Interviewer: The target is a DUF7793 domain-containing protein from Chitinophagaceae: MELDTPYLHLRIKDNLLVGTYPGNLHIDLDIAHAIVRTRLSFTGGRNMPSIIMSQGVVSMDKPAREYLASEEGTLGLSASAIVVSSPFSRFLGNFFLRVNKPRKMPVKIFTDRLRAEEWLQQFIQQD

The starting minibinder is: LKELIEALRERRKKSNPILKKQIKELIEALQRIAKKYGEFKYDDFYKELAKMVKGGEFFSNFSVILAYIN

A model of the two together, with the target as the first chain:
């Protein structure tokens, strides 16, 4: 099952939601709302662990960042593994995740998609 | 912390406008954490991050992790 839009590609693989941002993407608040709306529609309201291939994102304005990190912006996600291209971004991102207020939805940052998939196995929902 | 911020400022000088803004926001976030907890608490982290900035492992998709700096 697969969905492609100008701002987000979604696929389900092995009970994981795989999201990919297209290259040269600039995320503003309108696109952030569309991302969440598209994700919720695609999963039919199920809580799913997700991998986000974020390498295509060039910028994200502050309202969009705040929305995507908010409770509403994380609806439908049981956990999120964010794949980045550099060890710097991984180290920095995981530091801020550690020092900031704990989130209800677990988030972790990876440079390796396979390691992200391994980490997410613990969050696959039983039926 | 001072070594990390100086390294970030040097990298910022060589960066495009989008990355310059992202680095400015990062510096501000690090200063907020240091003000809240004291510079010493995360000193080992600041030293390690400074090594990475000086080593040139800094890429343009940095923007996504900015969602988590607050």
């Amino acid at each position: 099952m697969e969905l492609d839009t100008p701002y987000l590609h979604l696929r389900i693989k092995d009970n994981l939601l795989v999201g990919t941002y297209p290259g040269n993407l600039h995320i503003d608040l309108d696109i952030a709302h569309a991302i969440v709306r598209t994700r919720l529609s695609f999963t039919g309201g199920r809580n799913m662990p997700s991998i986000i291939m974020s390498q295509g994102v060039v910028s994200m304005d502050k309202p969009a960042r705040e929305y995507l990190a908010s409770e509403e912006g994380t609806l439908g996600l049981s956990a999120s593994a964010i794949v980045v291209s550099s060890p710097f971004s991984r180290f920095l991102g995981n530091f801020f995740l550690r020092v900031n207020k704990p989130r209800k939805m677990p988030v972790k940052i990876f440079t390796d998609r396979l390691r992200a998939e391994e980490w997410l196995q613990q969050f696959i929902q039983q039926d | 912390l001072k070594e990390l911020i100086e390294a970030l400022r040097e990298r910022r000088k060589k960066s495009n406008p989008i990355l310059k803004k992202q680095i400015k926001e990062l510096i501000e976030a690090l200063q907020r954490i240091a003000k809240k907890y004291g510079e010493f608490k995360y000193d080992d982290f600041y030293k390690e991050l400074a090594k990475m900035v000086k080593g040139g492992e800094f890429f343009s998709n940095f923007s996504v992790i900015l969602a988590y700096i607050n």

Designer: Every structure and binding effect discussed here is computed, not measured.

Interviewer: Binder Phe45 rests against target Phe91, Leu92 and Phe95. How does binding shift, if at all, with F45D?

Designer: It is predicted to shift upward, making this the working design. Asp45 still touches Phe95 and forms a salt bridge with target Arg98, while binder Tyr46 also meets Phe95. Either the charge or the removal of a bulky ring could help.

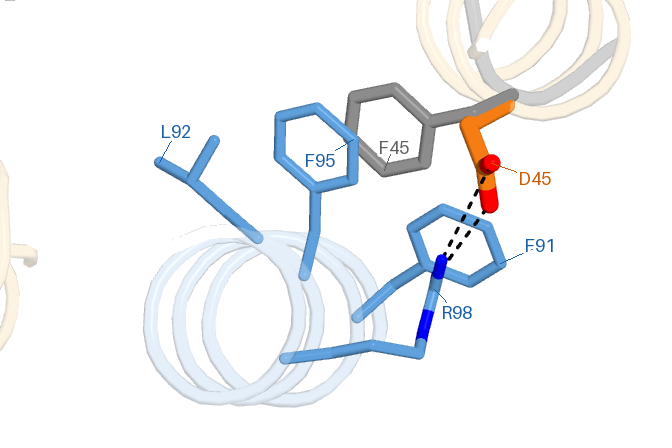
F45D beside target Phe91, Leu92, Phe95 and Arg98, with the old side chain gray, the new one orange and target residues blue. These views use one predicted model apiece and draw its polar contacts as dashes; the text follows the consensus of the predictions, so the two can differ.

Interviewer: Phe59, in a binder loop, touches target Phe88. What happens with F59Q?

Designer: Predicted binding is roughly unchanged, so the working design stays. Gln59 has no lasting contact, but binder Phe58 takes over at Phe88, perhaps compensating.

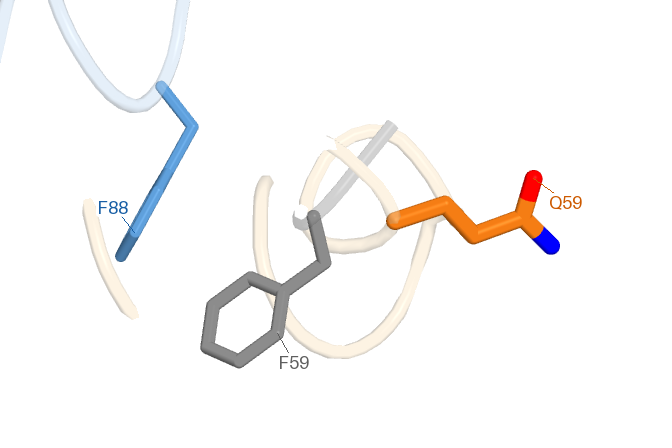
F59Q beside target Phe88.

Interviewer: Does F59Y, replacing that same ring, outperform the working design?

Designer: No, predicted performance is on par, and it isn't kept. Tyr59 also leaves target Phe88 to binder Phe58, suggesting the neighboring phenylalanines can cover for each other.

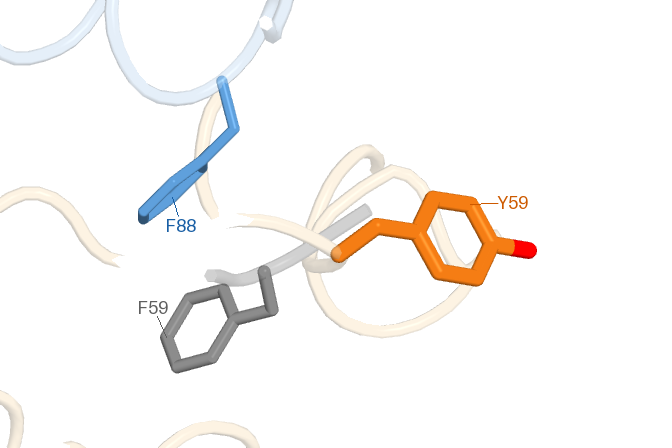
F59Y beside target Phe88.

Interviewer: Binder Asn61 hydrogen-bonds to the backbone of target Gln55, and binder Leu66 touches target Arg65. Describe how N61Y/L66F binds.

Designer: More weakly than the working design, by prediction. Phe66 still meets Arg65, while Tyr61 trades the hydrogen bond for contact with target Val57. That trade may be the cost, though neither substitution is isolated.

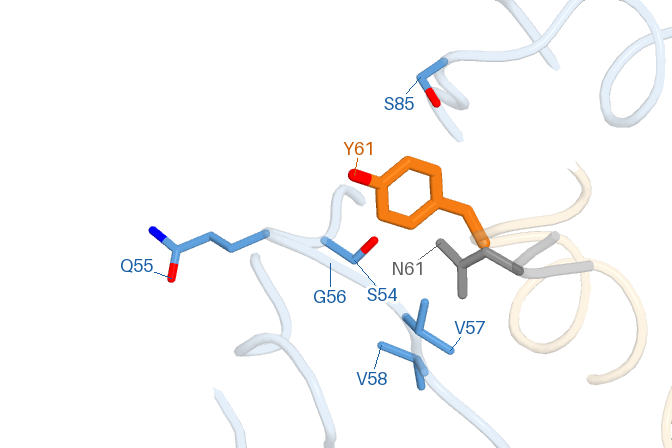
N61Y beside target Ser54 through Val58 and Ser85.

Interviewer: Leu30, in binder helix 2, grazes target Phe95 and Phe96, and binder Phe59 touches target Phe88. Rate L30H/F59Y for affinity.

Designer: Strongly negative, the prediction says. His30 presses against both rings, and Tyr59 moves to target Ser86. Since F59Y alone is neutral, histidine is the likely cause, perhaps too polar for this greasy patch.

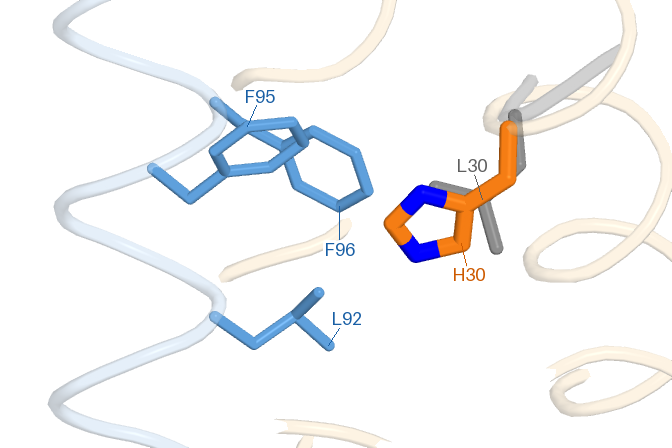
L30H beside target Leu92, Phe95 and Phe96.

Interviewer: Ile65, in binder helix 4, contacts target Ser89, Leu92, Gly93 and Ile109. How does binding shift with I65V?

Designer: Upward in the prediction, so it joins the working design. Valine, one carbon shorter, keeps only Leu92 and Gly93. It may sit more comfortably against the target helix, but the contacts alone don't explain the gain.

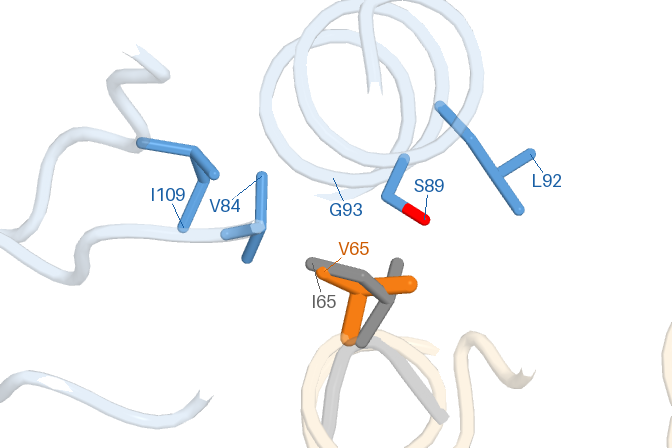
I65V beside target Ser89, Leu92, Gly93 and Ile109.

Interviewer: Leu26, in binder helix 2, nestles among target Phe88, Leu92 and Phe96. What happens if we go with L26Y?

Designer: Predicted binding gets much weaker. Tyr26 retains only Leu92, which binder Val65 no longer reaches. A large ring with a hydroxyl probably disrupts this snug hydrophobic cluster.

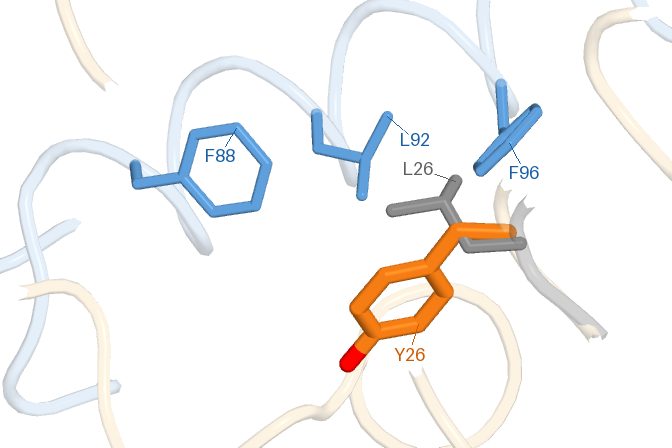
L26Y beside target Phe88, Leu92 and Phe96.

Interviewer: Tyr68, in binder helix 4, lies against target Ile82, Leu97, Arg103 and Val107. Does Y68R outperform the working design?

Designer: No, it is predicted to underperform. Arg68 preserves a backbone hydrogen bond to target Asn100 but loses Ile82 and Arg103. A flexible, charged chain seems a poor replacement for a ring in this largely nonpolar pocket.

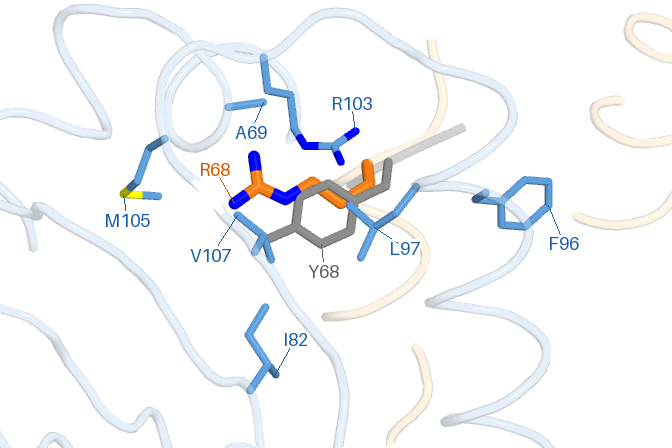
Y68R beside target Ile82, Leu97, Arg103 and Val107.

Interviewer: Binder Val64 touches target Ser54 and Val57, and binder Val65 touches target Leu92 and Gly93. Describe how V64L/V65T compares.

Designer: It is expected to bind more weakly. Leu64 reaches target Tyr21, Ser54 and Met60, Thr65 keeps only Gly93, and binder Gln22 loses its hydrogen bond to the backbone of target Val58. Added bulk at 64 or polarity at 65 could be responsible.

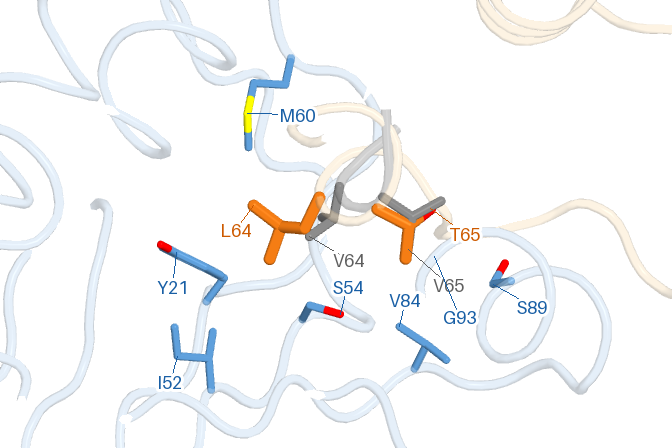
V64L/V65T beside target Tyr21, Ser54, Met60 and Gly93.

Interviewer: At the binder's tail, Ile69 contacts target Phe96, and Asn70 brushes target Asn100 and Arg103. Is I69F/N70R positive, negative or null?

Designer: Negative for predicted affinity. Phe69 keeps Phe96, while Arg70 makes a salt bridge with target Glu66 and a backbone hydrogen bond to Asn100. However, it nears the positive target Lys62, and binder Tyr68 loses Arg103, which may outweigh those gains.

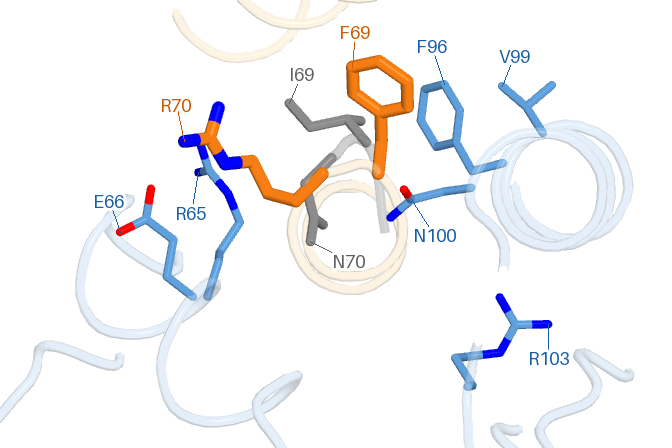
I69F/N70R beside target Glu66, Phe96, Asn100 and Arg103.

Interviewer: Binder Ile18 touches target Val58, and binder Tyr68 fills the pocket by target Leu97. How does binding shift with I18M/Y68Q?

Designer: Downward, as modelled. Met18 keeps Val58. Gln68 hydrogen-bonds to target Arg103 but gives up target Ile82 and Val107. Losing the ring again looks costly, although methionine may contribute.

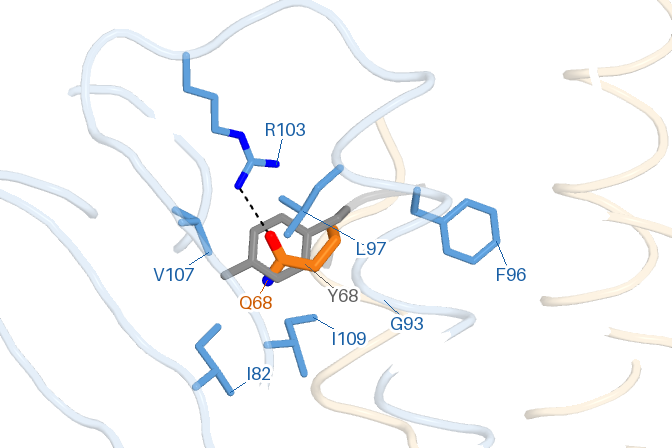
Y68Q beside target Ile82, Leu97, Arg103 and Val107.

Interviewer: Binder Ile33 contacts target Phe95, Phe96 and Val99, while binder Asp45 meets target Phe95 and Arg98. What happens with I33V/D45F?

Designer: Predicted binding gets weaker. Val33 falls short of Val99, and Phe45 trades the salt bridge for target Phe91 and Leu92. This fits phenylalanine's earlier disadvantage at 45, but the two effects can't be separated.

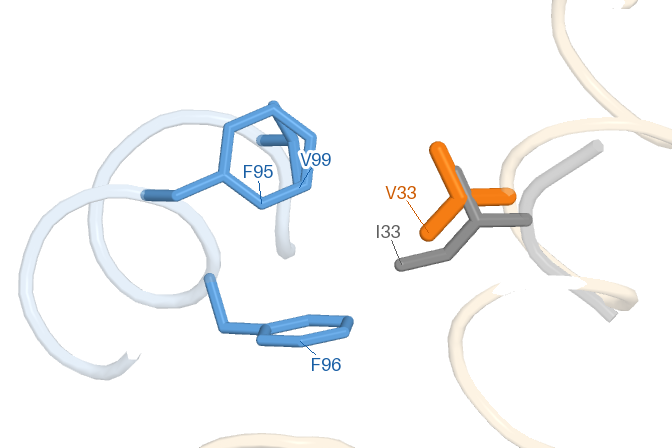
I33V beside target Phe95, Phe96 and Val99.

Interviewer: Binder Phe58 skims target Ser86, and Phe62, in binder helix 4, rests on target Phe88 and Leu92. Does F58D/F62L outperform the working design?

Designer: Yes, it is predicted to, and both substitutions carry forward. Asp58 makes a backbone hydrogen bond to Ser86, while Leu62 makes only light contact. Binder Ser60 and Asn61 gain hydrogen bonds to target Ser89 and Ser54, respectively. Shedding two rings may let the loop settle, though neither substitution can take sole credit.

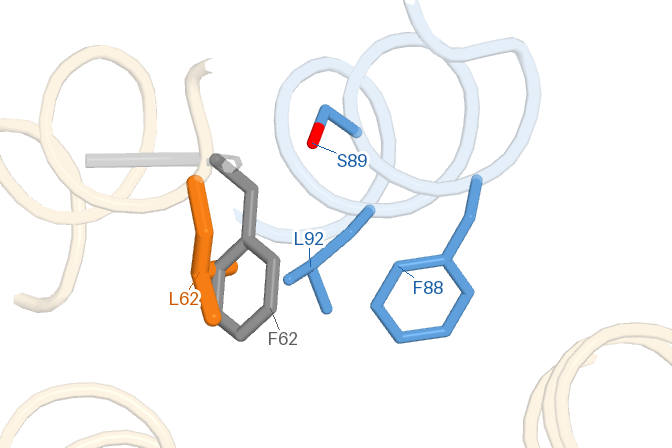
F62L beside target Phe88, Ser89 and Leu92.

Interviewer: Binder Phe59 still touches target Phe88. Describe how F59M binds.

Designer: About as well as the working design in the prediction, so it isn't adopted. Met59 also covers Phe88, suggesting that contact needs no aromatic ring.

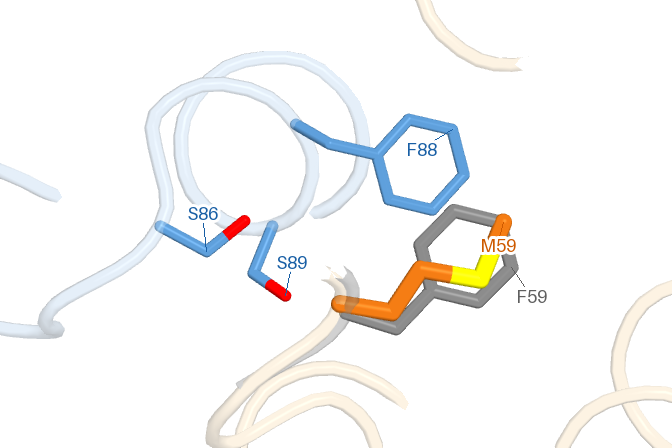
F59M beside target Ser86, Phe88 and Ser89.

Interviewer: Ser60, in the same binder loop, has a backbone hydrogen bond to target Ser89. Rate S60Q.

Designer: Most likely null for predicted affinity, so serine stays. Gln60 keeps that bond and adds one to target Ser85, which may merely replace a bond to water.

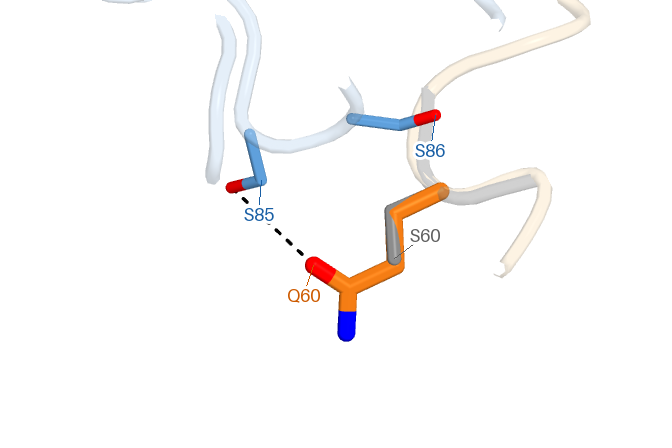
S60Q beside target Ser85 and Ser86.

Interviewer: Binder Asn61 now hydrogen-bonds to the target backbone at Ser54, Gln55, Val57 and Ser85. How does binding shift with N61L?

Designer: Sharply downward, by prediction. Leu61 touches all four, but its side chain cannot hydrogen-bond, probably leaving buried backbone groups without partners. Binder Gln22 and Ser63 also lose their bonds to the target backbone.

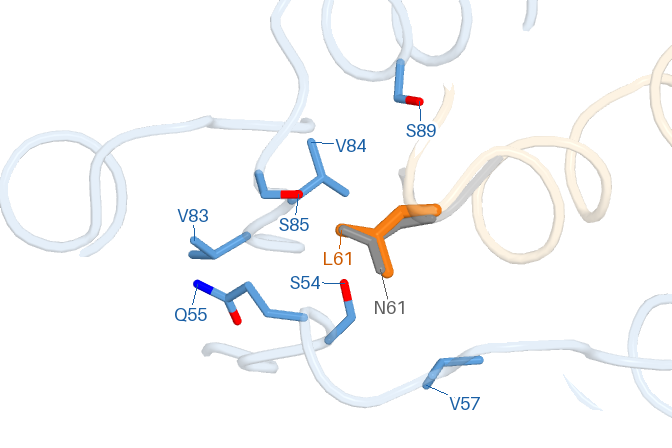
N61L beside target Ser54, Gln55, Val57 and Ser85.

Interviewer: Met52, in binder helix 3, lies on target Phe88 and Phe91. What happens with M52Y?

Designer: Little changes in predicted binding, and methionine stays. Tyr52 keeps both contacts, touches target Pro87 and hydrogen-bonds to target Arg90. Covering the two rings may be all this position needs.

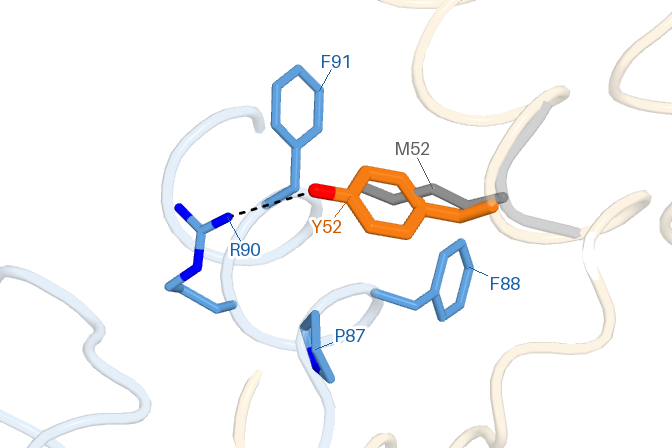
M52Y beside target Pro87, Phe88, Arg90 and Phe91.

Interviewer: Binder Asp45 touches target Phe95 and pairs with target Arg98. Does D45P outperform the working design?

Designer: No, this mutant is predicted to be on par, so aspartate stays. Pro45 keeps Phe95 without the salt bridge. The benefit of F45D therefore probably owes more to removing phenylalanine than to adding charge.

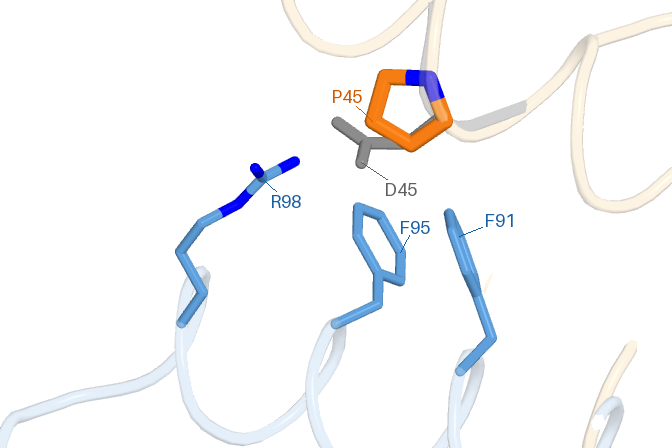
D45P beside target Phe91, Phe95 and Arg98.

Interviewer: Which design ranks highest overall?

Designer: The F45D/F58D/F62L/I65V mutant, predicted to bind far better than the start, with a confidently modelled interface: LKELIEALRERRKKSNPILKKQIKELIEALQRIAKKYGEFKYDDDYKELAKMVKGGEDFSNLSVVLAYIN

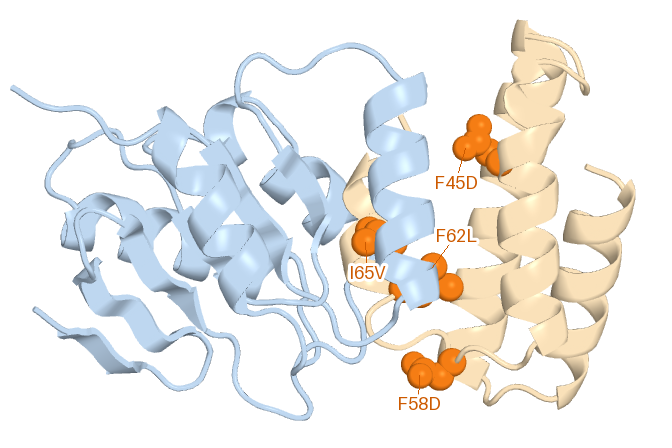
The final complex, with the target pale blue, the binder pale orange and side chains that differ from the start as orange spheres.

Interviewer: What does this target want from a binder?

Designer: The predictions favor nonpolar cover for target Phe88, Phe91, Leu92, Phe95 and Phe96, supplied by binder residues including Leu26, Ile33, Leu49 and Met52. They also favor two binder anchors: Asn61, bonding to the target backbone, and Tyr68, whose ring fills the pocket by target Ile82 and Val107.

Smaller often fares better on the binder, with valine at 65, aspartate or proline at 45, and Asp58 together with Leu62. Positions 52, 59 and 60 tolerate the substitutions tried, and extra contacts there bring no predicted gain. The predictions argue against tyrosine at 26, histidine at 30, a hydrophobic side chain at 61, and a flexible polar chain in place of the ring at 68.